Scientist: The target is a saccharopine dehydrogenase related protein from Bacilli.

Target sequence: MNILILGGNGAIARLVSEQIINDQDAHNVNISLFLRNTKRVDDLTKLSNIDSIEGDLDNYNSIVSAMDGQDLIFDATGAAATSERTKNIIKAMHTTTIKRIISINNLGIYDEVPGEFGIWNAKMVGNHTRYGRESADLLEQSGLDETTLRLAWLTNGNDTDYELTKKGENFKGTTVSRKSVADIVFKIVKNPNYLIHESVGINRPGTDGNRPQF

Starting minibinder: SEEEEKVKVLDFNEVDDYEDKLDSAENEEEINKVIDLLLEKFPRFGKSVENASTLEEKKKAVRKFLNQVNVF

This is the structural model for those sequences.
């Protein structure tokens, strides 16, 4: 199985790559890290089954070239600030006939975050949730085998304590560790049919509050 | 407000650009330019960097802060 990780130097992307490499049952997984400055992942490409590909999500041809021979796309950039990057990814996936994509996104893109925390969150990151909603809608309409992971506010904790909420349910909690996000991505890598056509919220249990409980 | 500033974020390319600038900085003048760019966008970074005096301390403060404002 060949996996292309968009934003290969990101904190979540690194945790995913490390979890795959350290798993004895995942030795058949090859990882391609897509990023603008590949020198930033030279520590990872020294390891077996990881390479890097120089490219830019604003450069359509670089995305198409990177997708050649890939089985699964993990977008660890979260459609970075514009729906135009999501359009480039979808178009490249159709051109290369790759169907499976996992995308990280933000809590609140469906106005699903209740109470005072939801009001506060919309004030804090409204532009990001608007762009995240546009990205998610494009993916849902694309005909791809897409999964959206809607993340609570992120921590760098060592726990993998998380719960999922479905699209149409209220979002729970306020924070989640990056390791928890990497764990759900790794589960999809091991079972690529898991969460196809789903949008799930991800949070650490017991982190309810009017503000992120770091 | 202070809460609003605490949660301003950078997208993937913005973080990558700052990390390139950070790695290229070889002296305090160059790292101070990076710090000034971050202070303009995130005034609260001033508290995060106020006790950093050496090049390495300033680089560490910048990296720690980039991790806080990285969307992902």
């Amino acid at each position: 199985m060949n996996i292309l990780i968009l934003g290969g130097n990101g904190a979540i992307a690194r945790l995913v790559s490390e979890q795959i490499i350290n798993d004895q049952d995942a030795h058949n997984v090859n990882i391609s890290l897509f990023l603008r400055n590949t020198k930033r992942v030279d520590d990872l490409t020294k390891l077996s089954n990881i390479d890097s590909i120089e490219g830019d999500l604003d450069n359509y041809n670089s995305i198409v070239s990177a997708m050649d021979g890939q089985d699964l796309i993990f977008d660890a950039t979260g459609a970075a600030a514009t729906s135009e990057r999501t359009k480039n990814i979808i178009k490249a996936m159709h051109t290369t006939t790759i169907k499976r994509i996992i995308s990280i996104n933000n809590l609140g893109i469906y106005d699903e975050v209740p109470g005072e925390f939801g009001i506060w969150n919309a004030k804090m990151v409204g532009n990001h949730t608007r762009y995240g909603r546009e990205s998610a809608d494009l993916l849902e309409q694309s005909g791809l085998d897409e999964t959206t992971l809607r993340l609570a506010w992120l921590t760098n904790g060592n726990d993998t304590d998380y719960e999922l909420t479905k699209k149409g349910e209220n979002f729970k909690g306020t924070t989640v560790s990056r390791k928890s996000v990497a764990d759900i991505v790794f589960k999809i890598v091991k079972n690529p049919n898991y969460l196809i056509h789903e949008s799930v919220g991800i949070n650490r249990p017991g982190t309810d509050g009017n503000r992120p409980q770091f | 407000s202070e809460e609003e500033e605490k949660v301003k974020v950078l997208d993937f390319n913005e973080v990558d650009d700052y990390e390139d600038k950070l790695d290229s900085a070889e002296n305090e003048e160059e790292i101070n330019k990076v710090i000034d760019l971050l202070l303009e966008k995130f005034p609260r970074f001033g508290k995060s960097v106020e006790n950093a005096s050496t090049l390495e301390e300033k680089k560490k403060a910048v990296r720690k802060f980039l991790n806080q404002v990285n969307v992902f």

All structures and binding outcomes here are computer predictions, not measurements.

Is tyrosine in place of the binder's Val7 good or bad for binding?

Colleague: Good, with a large predicted gain. Val7, in the first helix, rests against the target's Trp120, Met124 and Trp153. Tyrosine keeps both tryptophans and trades Met124 for Pro212. Its broad ring probably fills this aromatic patch better. The edit enters the parent sequence, our running best.

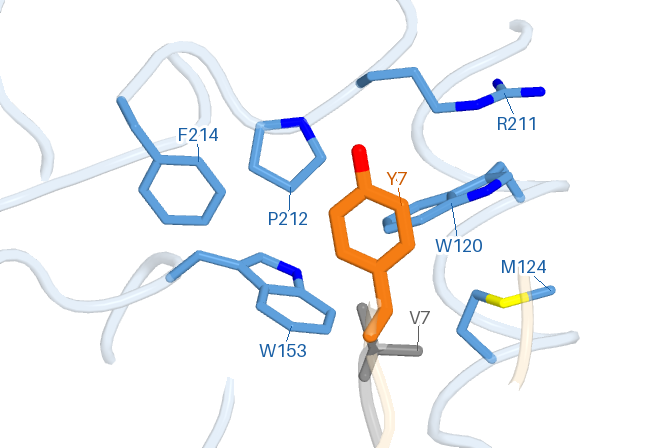
Tyrosine (orange) in place of Val7 (gray), with target residues in blue, including Trp120, Trp153 and Pro212. Each close-up shows one of several predicted models, with close polar atoms joined by dashes; some don't hold up in repeat predictions, and the text doesn't count them.

Scientist: Does binding suffer with glutamine in place of Glu3 and aspartate in place of Phe12?

Colleague: It does; predicted binding falls sharply. Position 3 loses a hydrogen bond to the target's Trp120 and a salt bridge to Arg211. Phe12, in the second helix, lies against the target's Gly7 and Thr77, whereas aspartate only grazes Thr77. Either edit could be responsible.

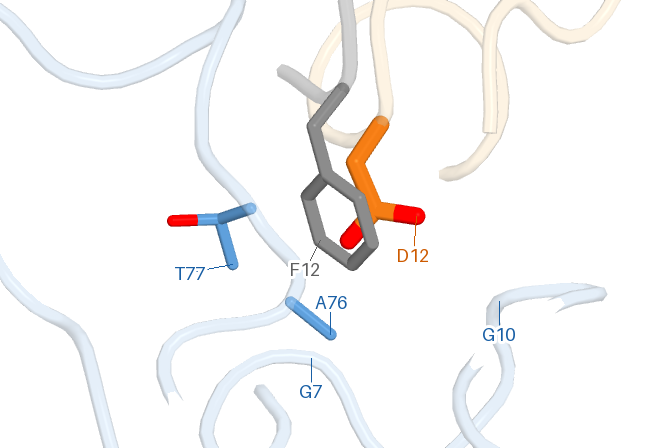
Aspartate in place of Phe12, with target Gly7 and Thr77.

Scientist: Would I regret ordering serine in place of Val9?

Colleague: Probably; modelled binding gets worse. This loop valine touches the target's His128, while serine finds no lasting partner, suggesting that the nonpolar contact matters.

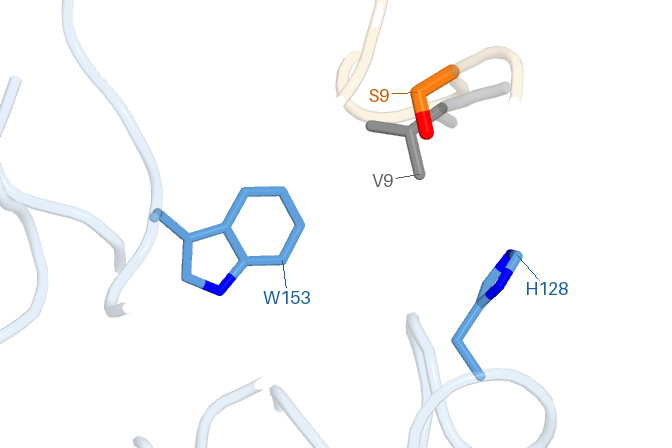
Serine in place of Val9, with target His128 and Trp153.

Scientist: Good or bad: aspartate in place of Glu4, with arginine in place of Asn32?

Colleague: Bad, by prediction. Aspartate stays against the target's Met124 and gains a hydrogen bond to Trp120, but the binder's Glu3 loses its links to target Trp120 and Arg211. Position 32 has no stable target contact either way. Disturbing Glu3 may be the cost, though this trial cannot separate the edits.

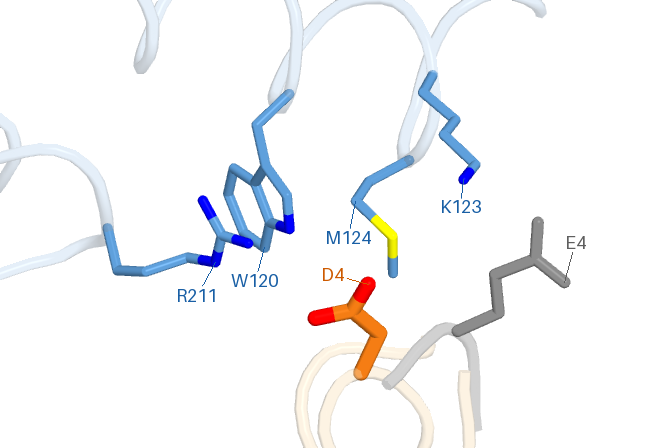
Aspartate in place of Glu4, with target Trp120, Met124 and Arg211.

Scientist: Assess whether tyrosine in place of Glu3 damages binding.

Colleague: It does; computed binding suffers. Tyrosine leans on the target's Arg211 but gives up the salt bridge there and the hydrogen bond to Trp120. A carboxylate seems to suit these partners better than a ring.

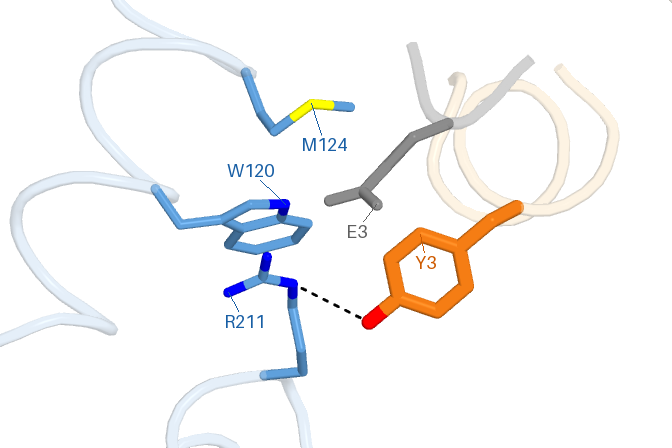
Tyrosine in place of Glu3, with target Trp120 and Arg211.

Scientist: Is glutamate in place of Asp16 an edit I'd regret?

Colleague: Not really; predicted binding is about the same. Either acid reaches from the second helix to form salt bridges with the target's Arg36 and Arg40. Glutamate also lies along Arg36, without evident benefit, so the parent sequence keeps aspartate.

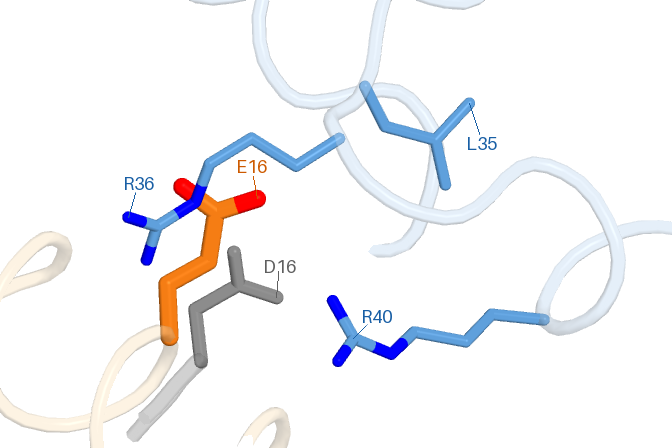
Glutamate in place of Asp16, with target Arg36 and Arg40.

Scientist: Is threonine in place of Asn13 good or bad?

Colleague: Neither, in the predictions. Both residues hydrogen-bond to the target's Arg85, and threonine adds some packing against it. Asn13 stays in the parent sequence.

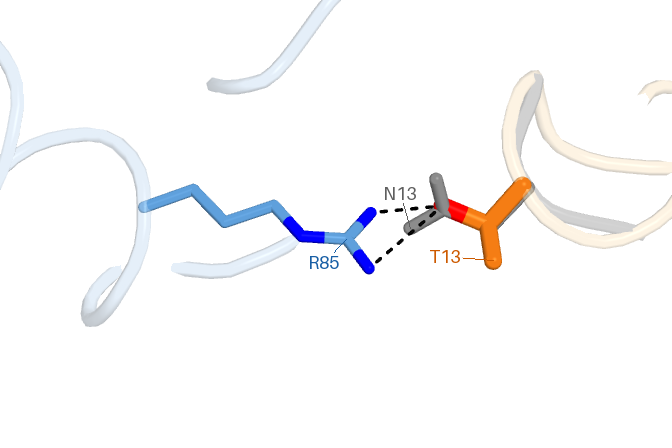
Threonine in place of Asn13, with target Arg85.

Scientist: Does lysine in place of Glu40 harm binding?

Colleague: It doesn't; binding is expected to hold steady. Neither residue at this third-helix position engages the target consistently, which probably explains why reversing the charge is tolerated. The edit is not kept.

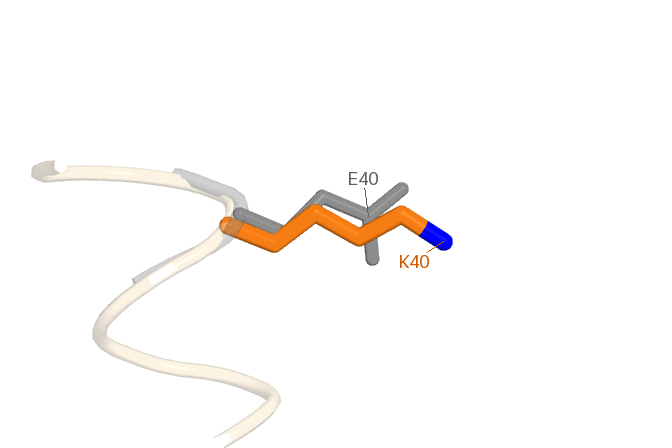
Lysine in place of Glu40, with no target residue close enough to show.

Scientist: Would I regret arginine in place of Asn70?

Colleague: No, it improves predicted binding and joins the parent sequence. Position 70, in the binder's tail, keeps its backbone hydrogen bond to the target's Arg178. The binder's Val71 gains such a bond, while Phe72 loses its own, along with contacts to target Asn105 and Leu151. Elsewhere, Tyr7 picks up the target's Met124, and Phe12 the target's Gly10. The arginine itself gains no contact, so the reason is unclear.

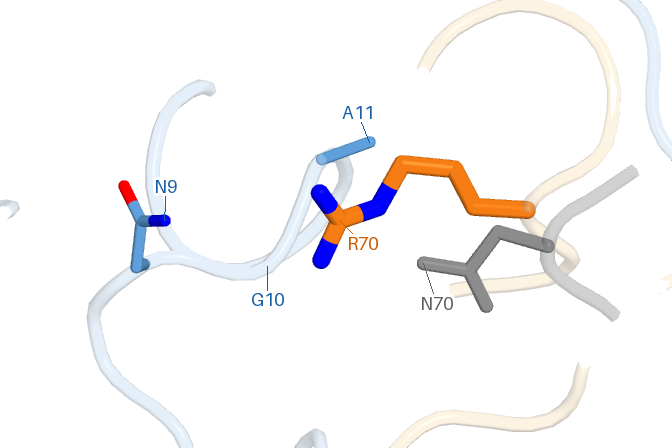
Arginine in place of Asn70, with target Asn9, Gly10 and Ala11.

Scientist: Good or bad: tyrosine in place of Phe12, plus alanine in place of Lys64?

Colleague: Neither; modelled binding is much the same. Tyrosine covers the target's Gly7, Gly10 and Thr77 as phenylalanine does, and position 64, in the fifth helix, has no regular target partner. The binder's Glu19 gains a backbone hydrogen bond to target Arg40, but neither edit is kept.

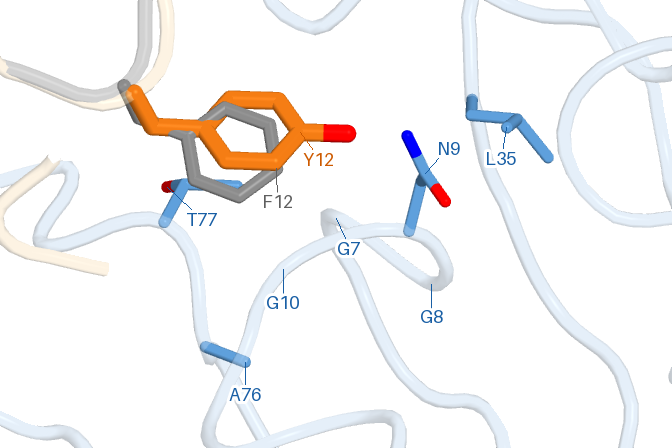
Tyrosine in place of Phe12, with target Gly7, Gly10 and Thr77.

Scientist: Assess whether tyrosine in place of Val71 damages binding.

Colleague: It does; predicted binding weakens. This tail residue retains its backbone hydrogen bond to the target's Arg178 and adds contact with Leu154, so the contacts don't explain the decline.

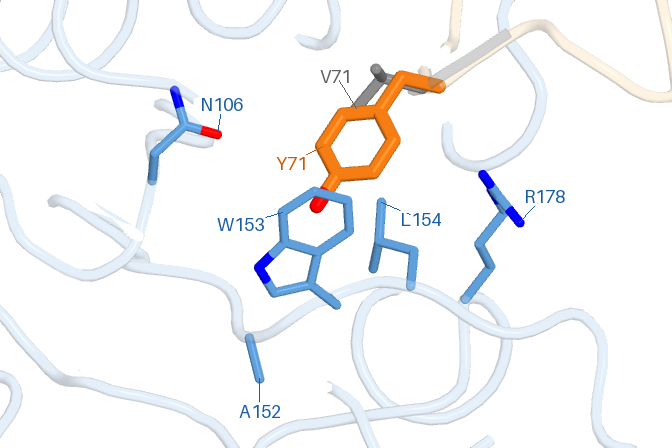
Tyrosine in place of Val71, with target Leu154 and Arg178.

Scientist: Would I regret ordering arginine in place of Asn32 on its own?

Colleague: Not really; computed binding is essentially unchanged, and Asn32 stays. Neither residue at this third-helix site settles against the target. That points to Asp4 as the likelier culprit in the earlier pair, although the parent sequence has since changed.

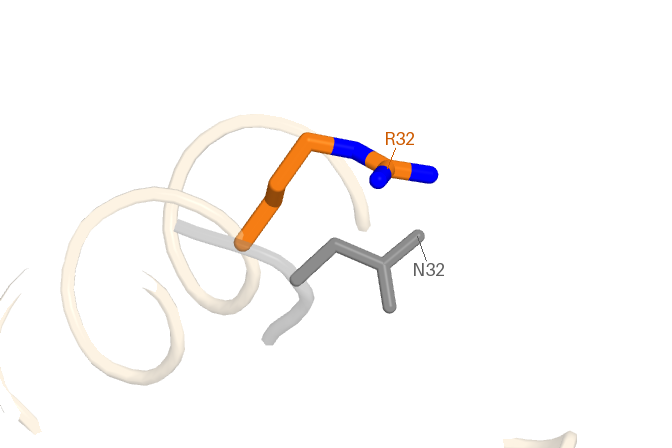
Arginine in place of Asn32, with no target residue close enough to show.

Scientist: Are arginine in place of Glu4 and threonine in place of Asn13 good or bad together?

Colleague: Good; predicted binding improves, and both enter the parent sequence. Arginine keeps the contact with the target's Met124, while threonine keeps the hydrogen bond to target Arg85 and nestles against it. The binder's Glu19 gains a backbone hydrogen bond to target Arg40, and Phe72 regains target Leu151. Threonine alone is neutral in the earlier trial, so the benefit may come from Arg4 or from the combination.

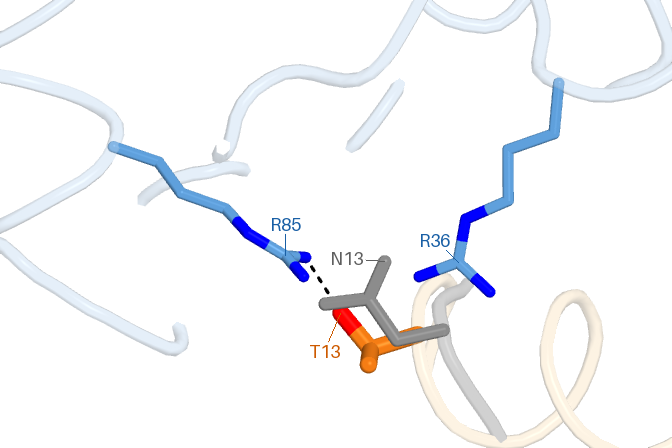
Threonine in place of Asn13, with target Arg36 and Arg85.

Scientist: Does leucine in place of Asp16 hurt binding?

Colleague: It does; modelled binding declines. Leucine still touches the target's Arg36 but cannot form the salt bridge. The binder's Phe12 and Phe72 also lose target Ala76 and Leu151, respectively. Since glutamate is tolerated here, the negative charge appears to matter.

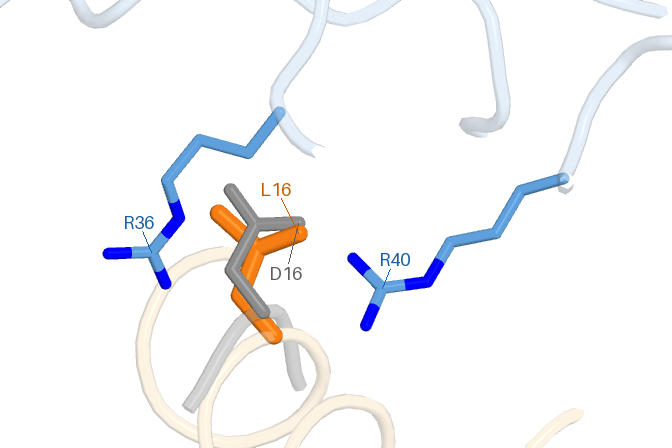
Leucine in place of Asp16, with target Arg36 and Arg40.

Scientist: Would I regret lysine in place of Glu19 together with valine in place of Asp20?

Colleague: Very probably; predicted binding is far worse. Both second-helix acids form salt bridges with the target's Arg40. Glu19 also hydrogen-bonds to target Asn9, and Asp20 pairs with target Arg36. Lysine merely brushes Arg40, and valine offers it only nonpolar contact. The binder shifts, gaining some contacts but losing hydrogen bonds to the target's Asn37 and Arg178. Lost charge complementarity is the likely cause, though each edit's share is unknown.

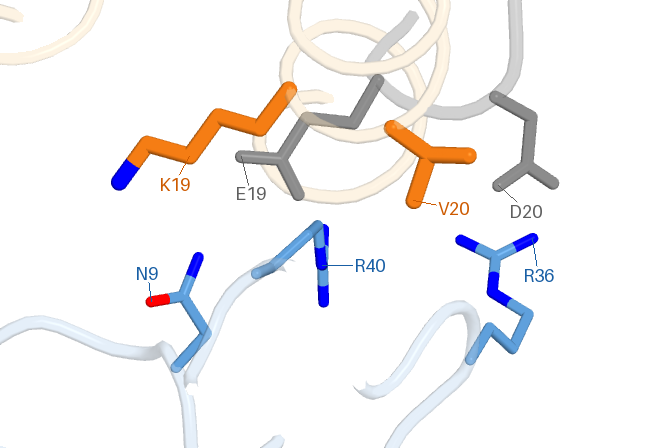
Lysine in place of Glu19 and valine in place of Asp20, with target Asn9, Arg36 and Arg40.

Scientist: Good or bad for binding: tryptophan in place of Thr13?

Colleague: Bad, the prediction says. Tryptophan spreads across the target's Leu57, Thr77, Ala80 and Arg85, but lacks the Arg85 hydrogen bond that threonine and asparagine share. Nearby, the binder's Phe12 loses target Ala76, and Asp16 trades packing against target Arg36 for a salt bridge to Arg40. The added surface apparently doesn't repay these losses.

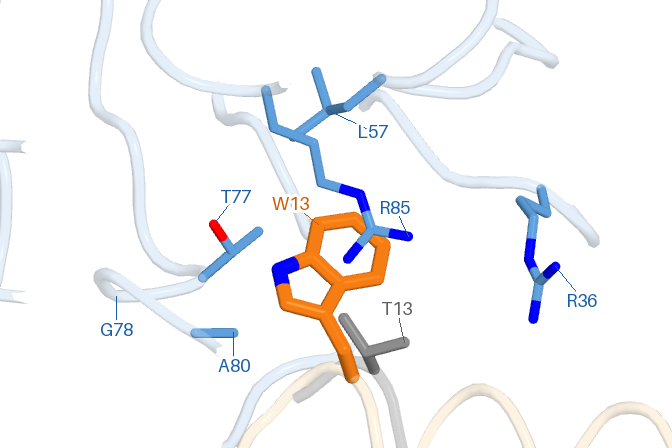
Tryptophan in place of Thr13, with target Leu57, Thr77, Ala80 and Arg85.

Scientist: Assess whether lysine in place of Arg70 damages binding.

Colleague: It does; binding is expected to suffer. The backbone hydrogen bond to the target's Arg178 survives, but Phe12 loses target Ala76 and Phe72 loses target Leu151. Arginine outperforms both lysine and asparagine, so positive charge alone seems insufficient.

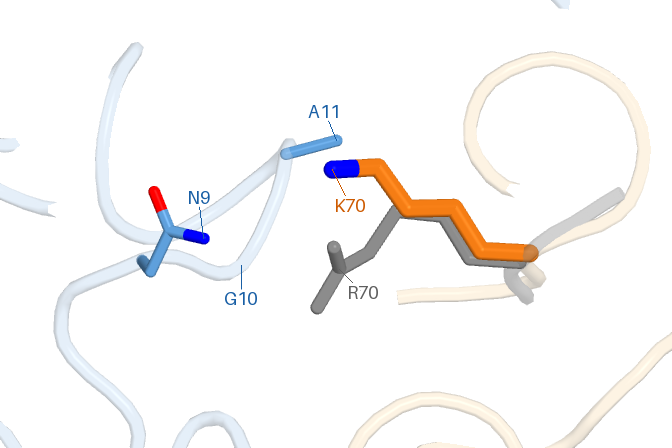
Lysine in place of Arg70, with target Asn9, Gly10 and Ala11.

Scientist: Would I regret ordering tyrosine in place of Phe12 with glutamate in place of Asp16?

Colleague: Not really; predicted binding stays about level. Tyrosine keeps the target's Gly7, Gly10 and Thr77 but loses Ala76. Glutamate preserves the salt bridge to target Arg36 and adds a hydrogen bond to its backbone, while the binder's Phe72 loses target Leu151. Conserving the ring and the charge seems enough, but neither edit is kept.

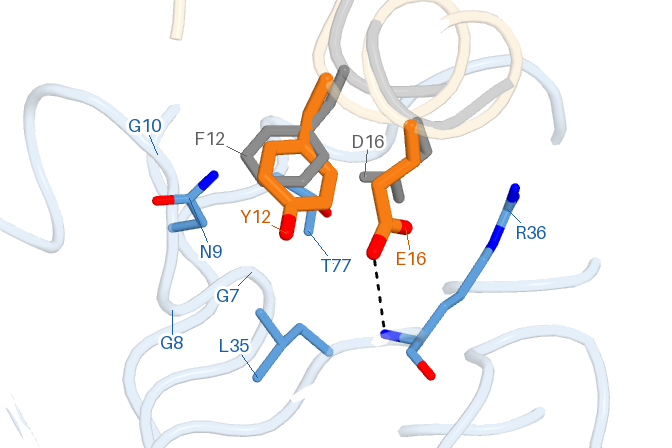
Tyrosine in place of Phe12 and glutamate in place of Asp16, with target Gly7, Gly10, Arg36 and Thr77.

Scientist: Which design ranks highest overall?

Colleague: The one with tyrosine in place of Val7, arginine in place of both Glu4 and Asn70, and threonine in place of Asn13. Its predicted binding is far better than the starting design's, and its interface is modelled with confidence.

Final sequence: SEEREKYKVLDFTEVDDYEDKLDSAENEEEINKVIDLLLEKFPRFGKSVENASTLEEKKKAVRKFLNQVRVF

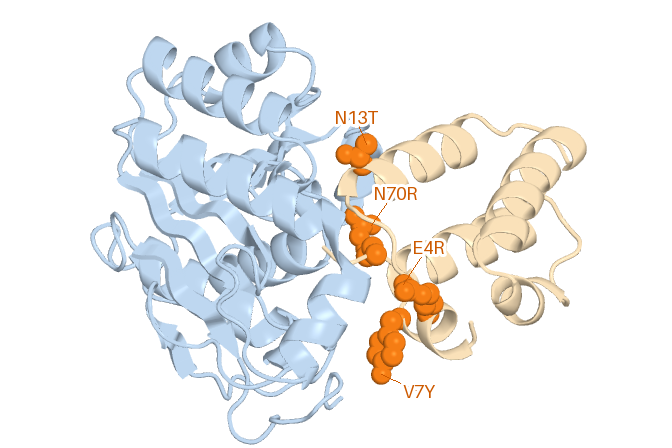
The final complex, with the target pale blue, the binder pale orange and side chains that differ from the start as orange spheres.

Scientist: What does this target want from a binder?

Colleague: On the first helix, the predictions favor tyrosine at 7 against the target's Trp120 and Trp153, and glutamate at 3 for its Trp120 and Arg211. In the following loop, they prefer nonpolar valine to serine at 9.

On the second helix, they favor an aromatic ring at 12 over the target's Gly7, Gly10 and Thr77, and a small hydrogen-bonding residue at 13 for its Arg85, with threonine doing best alongside the binder's Arg4. Acids at 16, 17, 19, 20 and 23 meet the target's Arg36 and Arg40.

In the tail, they favor arginine at 70 and valine at 71, whose backbones hold the target's Arg178, while Phe72 sits against target Ile104, Leu151 and Leu154.

They argue against removing the acids that face target arginines, putting large rings at 13 or 71, and probably using aspartate at 4 or 12. The edits at 32, 40 and 64, which lack lasting target contacts, show no predicted benefit.